# Design review of a minibinder against Desulfoluna FliS

The starting design was a three-helix minibinder of 63 residues, modelled on its target, the flagellar secretion chaperone FliS from Desulfoluna.

Starting design: MKKELSDDERRKKIKKALKKFKKALKNGKDEEEFEFFISFATKKDAKELLKFFAKIIDKKKKK

Target: MTPMTYSAYAASAAREDLPQDRILVMLYEGAIKFIHLAVRGIDEKRPALKGEYISKVLAILTELSAALDMERGGEIAENLAALYDYMVRRLTEANIKNDTAALREVETLIVSLKEGFAEASRIRRQSSVRQPEKPRESCGVCVAI

Modelled complex:
């Protein structure tokens, strides 16, 4: 519940030219909030509320999965795609079975992704003061994943 | 491309993928490698993603 309309908020944010990593975090935060509302829907025996918010999380994850660049991302993009696909599967199962444990599992995965991007973004802002030190070894290690 | 993995195998694989991904973000968090991760994770234009996000928020109150 917000004091101002979220339409105006979103328009203002779009005008600010937000970086992609910030937008990713916002999408993850939205999904986490929607999962909490879906859990509340199950706990309060309100299936319409549950279905609405699970559908919103599914929409977010499906959009993020479609946004992956599988051609350039290699194994890392494959890992992200697998994570998104798994979460979509678990959400679908949770919706059918009213399984709050499955919802919390998905929440945990999304929180982990959000924290990873947020932490890396924070460190990147610090390191823009000084600089790039792992251009090649980091790439090799990433490939080994 | 899904195969008939058991639920336990699927969960284990997913946890491994998550750990590998988080390690990659941590180890290669210099500006160049982070930009690479972002460029494939959100290939769509930033404005498209923001419009999508706004629609998701708005839609819960469409009535």
């Amino acid at each position: 519940m917000t004091p101002m309309t979220y339409s105006a908020y979103a328009a203002s944010a779009a005008r600010e030219d937000l970086p992609q990593d910030r937008i990713l975090v916002m999408l993850y935060e939205g999904a986490i909030k929607f999962i909490h509302l879906a859990v509340r829907g199950i706990d309060e025996k309100r299936p319409a509320l549950k279905g609405e918010y699970i559908s919103k999380v599914l929409a977010i994850l499906t959009e993020l999965s479609a946004a992956l660049d599988m051609e350039r991302g290699g194994e890392i993009a494959e890992n992200l795609a697998a994570l998104y696909d798994y979460m979509v599967r678990r959400l679908t199962e949770a919706n059918i079975k009213n399984d709050t444990a499955a919802l919390r599992e998905v929440e945990t995965l999304i929180v982990s992704l959000k924290e990873g991007f947020a932490e890396a973004s924070r460190i990147r802002r610090q390191s823009s003061v000084r600089q790039p030190e792992k251009p090649r070894e980091s790439c090799g290690v990433c490939v080994a994943i | 491309m899904k195969k008939e993995l058991s639920d336990d195998e699927r969960r284990k694989k997913i946890k491994k993928a998550l750990k590998k991904f988080k390690k990659a973000l941590k180890n290669g968090k210099d500006e160049e490698e982070f930009e690479f991760f972002i460029s494939f994770a959100t290939k769509k234009d930033a404005k498209e993603l923001l419009k999508f996000f706004a629609k998701i928020i708005d839609k819960k109150k469409k009535k």

Binder helix 1 laid I14, L18, F21 and L25 along a largely nonpolar strip running from target Y86 to A120. Helix 2 crossed target I76 and F117, and binder F40 and K43 made backbone hydrogen bonds with target D69 and A67. Helix 3 covered target I23, M26, L27 and I60.

All structures here, and all gains, losses and ties in binding, were computed rather than measured. Below, residues belong to the binder unless marked as the target's.

## Variant 1: L25A, G28V, L49Q, F53Y

L25 lay against target G116, F117 and A120, while G28 had no steady partner. L49 touched target I23, and F53 target M26 and L27. Against the starting design, predicted binding favored the variant by a wide margin, and all four mutations were carried forward.

The pose shifted. A25 kept only target G116, while V28 and F37 picked up target A120. Y53 moved to target A59, I60 and E63, and Q49 grazed that same glutamate. A smaller residue at 25 and more polar ones on helix 3 may have let the binder settle better, but no mutation was tested alone.

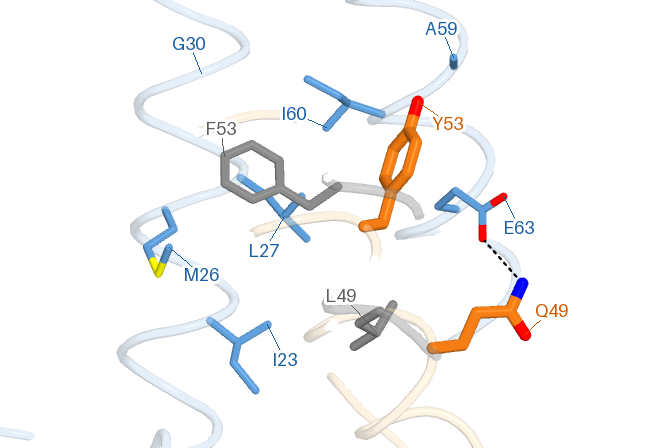
F53Y and L49Q near target I23, M26, L27, I60 and E63, with old side chains gray, new ones orange and target residues blue. Only one of the repeated predictions is pictured each time, with dashes for its possible hydrogen bonds; the text follows the consensus of the predictions, so the two can differ.

## Variant 2: E35V, I38Y

E35 formed a salt bridge with target R124, and I38 sat among target Q20, D21, L24 and F117. If these mutations went ahead, the best design so far was expected to remain much the better binder.

The variant could not be placed reliably. Tyrosine may have been too large for the isoleucine's site, and valine could not keep the salt bridge.

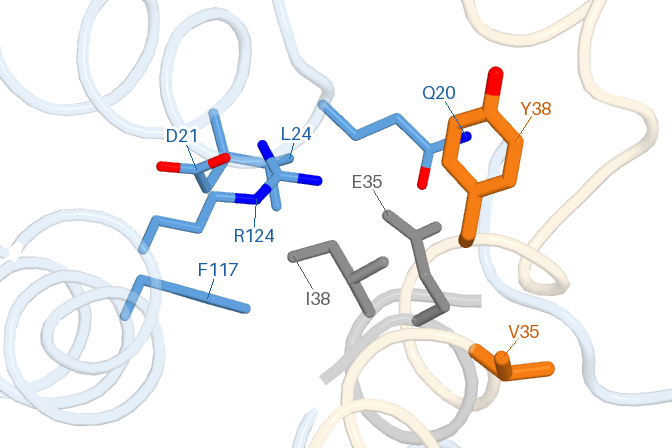
I38Y and E35V laid onto the earlier pose, beside target Q20, D21, L24, F117 and R124.

## Variant 3: A24D, E31R, K47M

A24 touched target I76, and E31 paired with target R124. K47 lay on target Q20 and I23 and hydrogen-bonded to the backbone of target L18. The mutations left a far weaker predicted binder.

D24 only grazed target I76, R31 met target R124 with a like charge, and M47 kept the packing without the hydrogen bond. Each was a plausible cost, including the acid placed beside a nonpolar side chain.

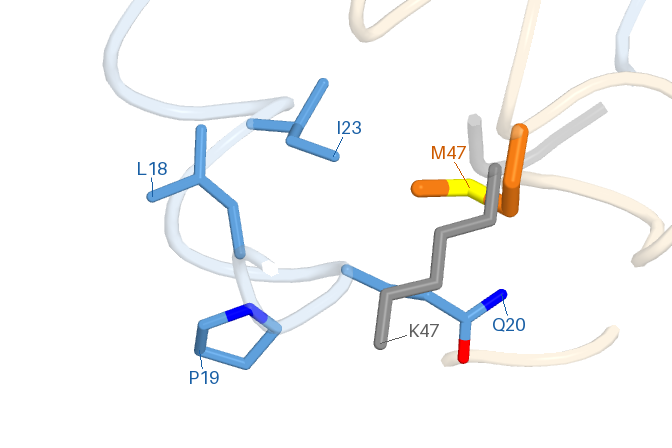
K47M beside target L18, P19, Q20 and I23.

## Variant 4: A25Y, D30W, F34I

A25 rested on target G116, D30 brushed target I123, and F34 covered target D21, A120, S121 and R124. In modelled binding, the best design so far held a large advantage over the variant.

No dependable pose emerged. Glycine lets a neighbouring helix come close, so a tyrosine facing target G116 may have obstructed that approach, though the other mutations could have contributed.

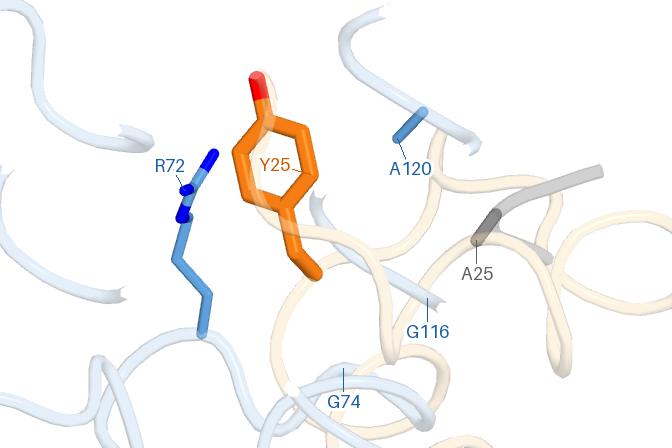
A25Y laid onto the earlier pose, with target R72, G74, G116 and A120.

## Variant 5: R11Q, F52T

R11 formed a salt bridge with target E105 but also lay near the like charge of target R90. F52 had no steady contact in this pose. With these mutations, the variant was predicted to roughly match the best design so far, and it was not kept.

Q11 skimmed target Y86 and E105, and T52 found no partner. Losing an attraction and a repulsion together may have evened out.

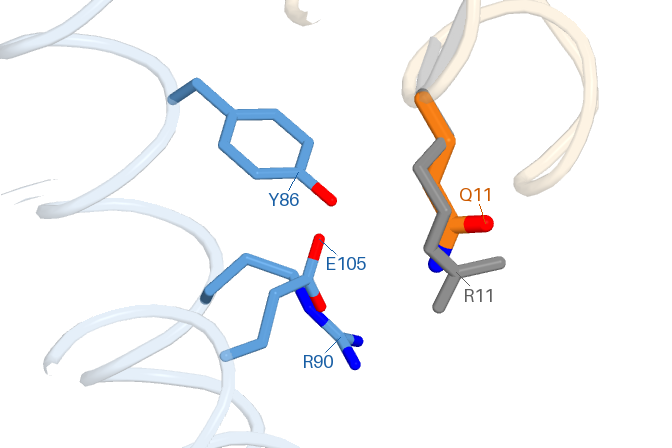
R11Q beside target Y86, R90 and E105.

## Variant 6: F34L, F52M, K55R

F34 covered target D21, A120, S121 and R124, F52 was unengaged, and K55 grazed target L18 and M26. The mutations left an about equally good predicted binder and were not retained.

In a shifted pose, L34 kept all those partners except target D21. M52 reached target L27 and E63, and R55 formed a salt bridge with the latter. Losses elsewhere, including the hydrogen bond from S39 to target R72, may have offset these gains.

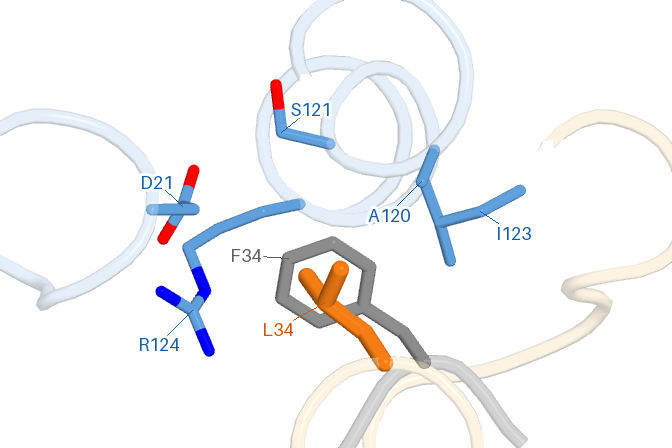
F34L among target D21, A120, S121, I123 and R124.

## Variant 7: F40E, K43R

Besides making their backbone hydrogen bonds, F40 lay against target R72, G74, I76 and A77, and K43 against target A67 and D69. The computed comparison went heavily to the best design so far.

The variant had no reliable pose. Arginine preserved the charge at 43, so the likelier cause was a glutamate placed on a partly nonpolar patch beside acidic target D69.

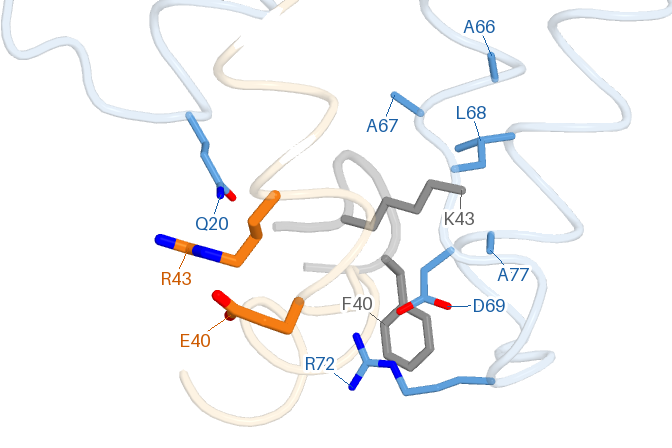
F40E and K43R laid onto the earlier pose, near target A67, D69, R72 and A77.

## Variant 8: E4K, E31Q, E35A, A41L

E4 had no steady partner, E31 and E35 both paired with target R124, and A41 touched target F117. Were these mutations adopted, the best design so far was predicted to stay the better binder.

K4 remained unengaged, Q31 moved to target S127, and both salt bridges disappeared. L41 added target L80, but the pose shifted and I38 lost target Q20 and L24. Either the missing charges or the bulk at 41 could have been responsible.

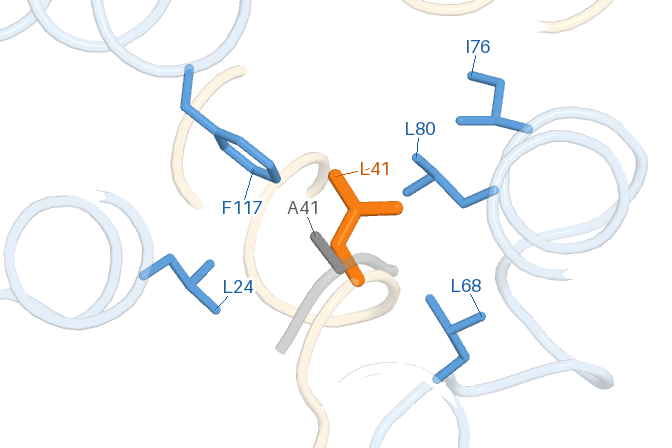
A41L among target L24, L68, I76, L80 and F117.

## Variant 9: A25H, F40D

A25 faced target G116, while F40 bonded to the backbone of target D69 and covered target R72, G74, I76 and A77. The pair of mutations left a much weaker predicted binder.

No trustworthy pose was found. The variant combined two earlier suspects, bulk at 25 and an acid at 40, and their effects could not be separated.

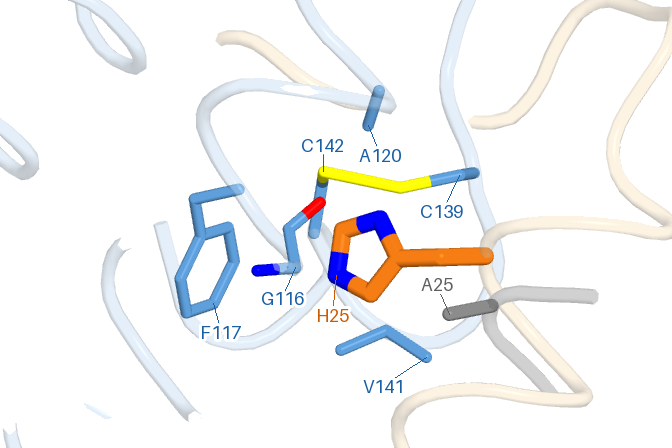
A25H with target G116, F117 and A120.

## Variant 10: A25Y, F36D, S39D, A46Y

A25 touched target G116, and A46 target A67. F36 grazed target R72, to which S39 hydrogen-bonded. Between the variant and the best design so far, predicted binding favored the latter.

Y25 lay on target G116 and E119, while K26 lost target E119 and K22 lost its salt bridge to target E115. D36 had no steady partner, D39 skimmed target Q20 and D69, and Y46 moved to target Q20. Tyrosine could therefore fit at 25, though perhaps at its neighbours' expense.

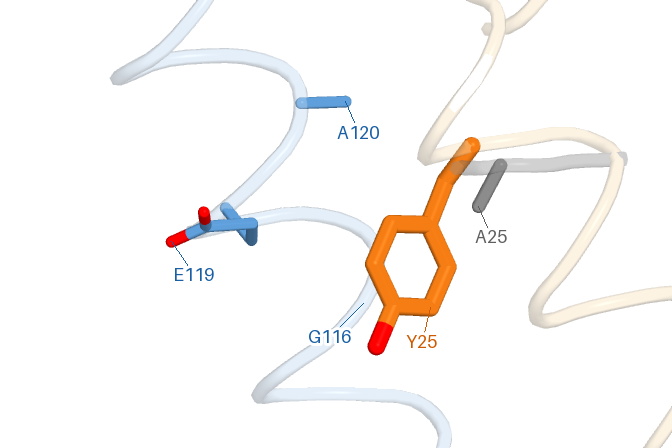
A25Y beside target G116, E119 and A120.

## Variant 11: E4Q, A41F, A54W

E4 was unengaged, A41 touched target F117, and A54 sat on target M26 and L27. If these mutations were made, the best design so far was expected to bind better than the result.

Q4 stayed free, and F41 reached target L24 and L80 as well as F117. However, the pose shifted, I38 lost target L24, and W54 only brushed target A14. Both alanines probably occupied spaces too tight for aromatic rings.

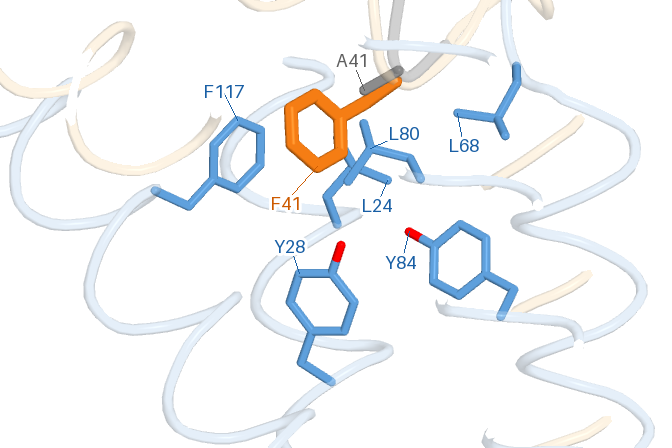
A41F among target L24, Y28, L68, L80, Y84 and F117.

## Variant 12: R11W, V28F, S39N

R11 paired with target E105, V28 touched target A120 and made a backbone hydrogen bond to target R122, and S39 bonded to target R72. The mutations left the design a far weaker binder in the prediction.

Without a reliable pose, contacts could not explain the loss. Crowding by either new aromatic ring was one possibility.

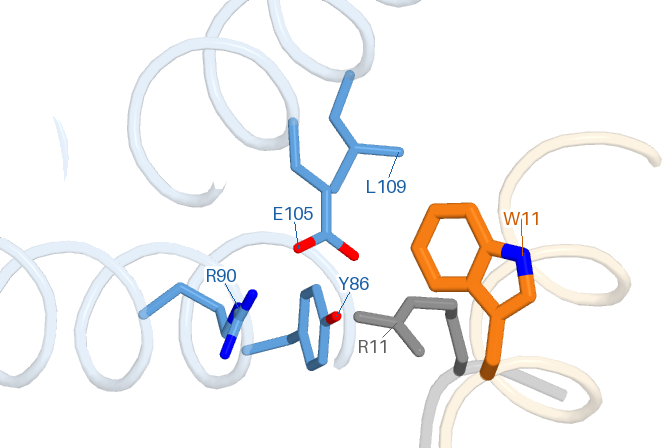
R11W with target Y86, R90, E105 and L109.

## Variant 13: K20R, L50P, K59R

K20 formed a salt bridge with target E75, L50 lay on target L27, E63 and A67, and K59 had no steady partner. Against this variant, the best design so far had a large predicted advantage.

R20 kept the salt bridge and R59 stayed free. The pose shifted, and P50 merely grazed target E16. Proline was the likeliest cause, since it removed a well-seated nonpolar side chain and tends to disrupt helices.

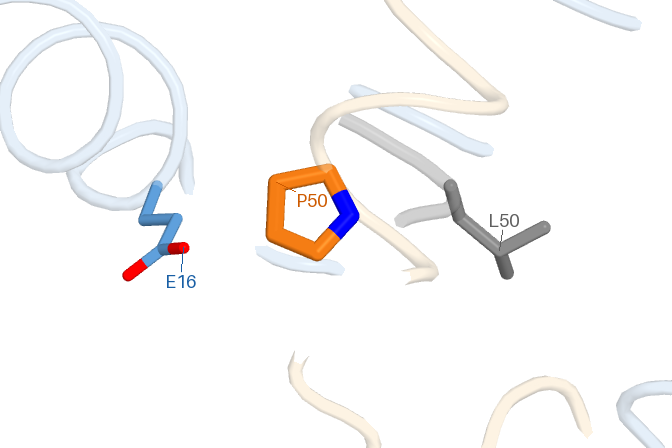
L50P near target E16, with the old binder laid onto the new pose.

## Variant 14: I14V, K61I

I14 sat among target A82, L83, Y86 and L109, and K61 lay against target K33. If both mutations went ahead, the best design so far was predicted to be outperformed. Both were carried forward.

V14 kept only target Y86 and L109, while I61 spread over target G30, K33 and F34. Replacing a lysine next to another lysine with nonpolar packing was a plausible source of the gain, though neither mutation was isolated.

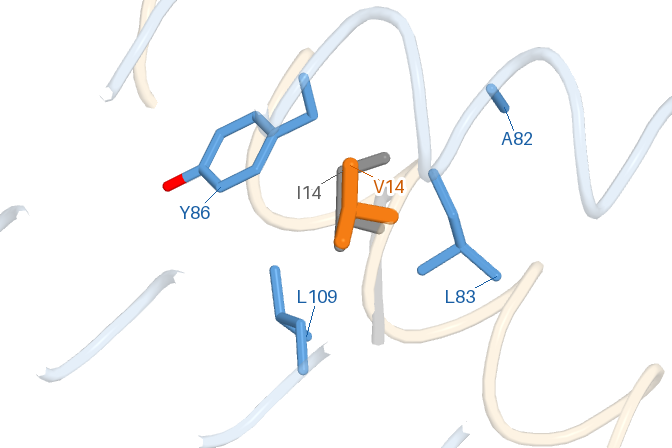
I14V among target A82, L83, Y86 and L109.

## Variant 15: R11Y, K22A

R11 and K22 formed salt bridges with target E105 and E115, respectively. The mutations left a weaker predicted binder than the best design so far, now variant 14.

Y11 only skimmed target Y86 and E105, and A22 had no steady contact. Because variant 5 had tolerated losing the first bridge, the cost may have come from losing the second or from the ring at 11.

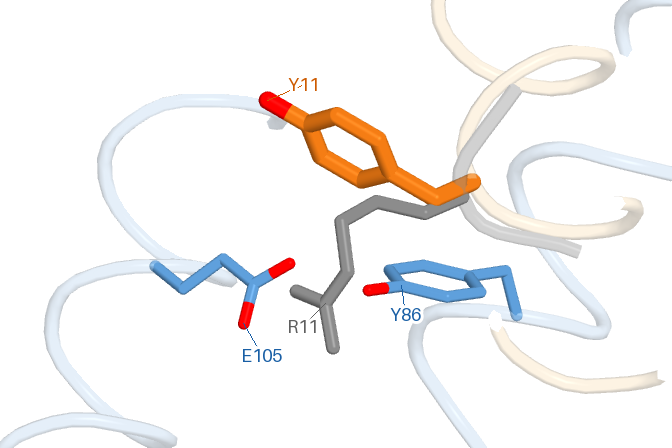
R11Y beside target Y86 and E105.

## Variant 16: K16N, F40A, K62N

Neither lysine had a steady partner. F40 bonded to the backbone of target D69 and covered target R72, G74, I76 and A77. Against the best design so far, the predicted advantage went to the variant, and all three mutations were kept.

A40 preserved the backbone bond and touched target G73 and I76. F36 gained those same two partners, and A24 regained target I76. The smaller side chain may have let its neighbours close in. The asparagines made no steady contacts, but removing two positive charges could also have mattered.

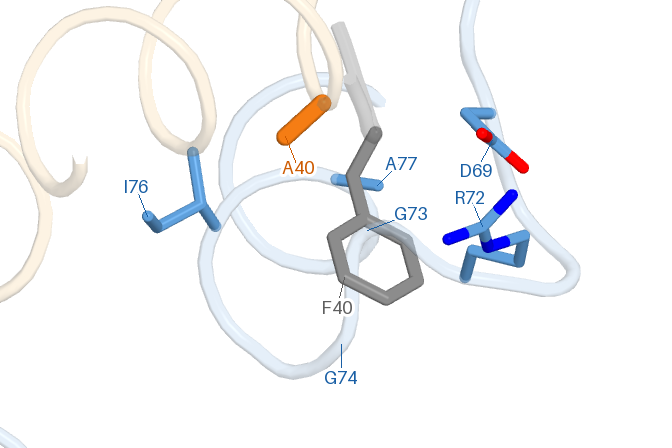
F40A beside target D69, R72, G73, G74, I76 and A77.

## The final design and what the target favored

Variant 16 was the best overall, carrying I14V, K16N, L25A, G28V, F40A, L49Q, F53Y, K61I and K62N. Its interface was modelled with confidence, and it was predicted to bind far better than the starting design.

Final design: MKKELSDDERRKKVKNALKKFKKAAKNVKDEEEFEFFISAATKKDAKEQLKFYAKIIDKKINK

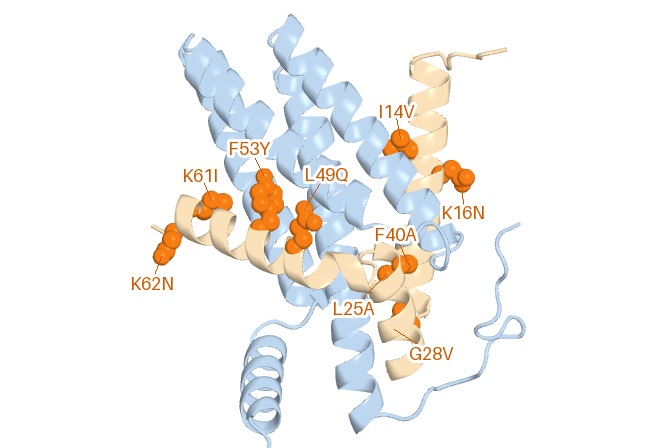
The final complex, with the target pale blue, the binder pale orange and side chains that differ from the start as orange spheres.

The predictions favored nonpolar packing from all three helices. V14, L18 and F21 followed the target strip containing L83, Y86, L109 and L113. F34, F37 and I38 covered the area around target F117 and A120, with leucine tolerated at 34. L50, Y53, I57 and I61 covered target L27, I60 and F34. Polar support came from backbone bonds at 40 and 43, hydrogen bonds from T42 and Q49 to target Q20 and E63, and salt bridges from K20 and E31 to target E75 and R124.

Where the chains approached closely, at binder positions 25, 40, 41 and 54, the predictions favored alanine. They disfavored variants with bulky residues at 25, 41 or 54, tyrosine at 38, acids at 24 or 40, proline at 50, or fewer acids facing target R124. Since every variant combined mutations, these preferences remained inferences, best supported where they recurred, at 25, 40 and 41.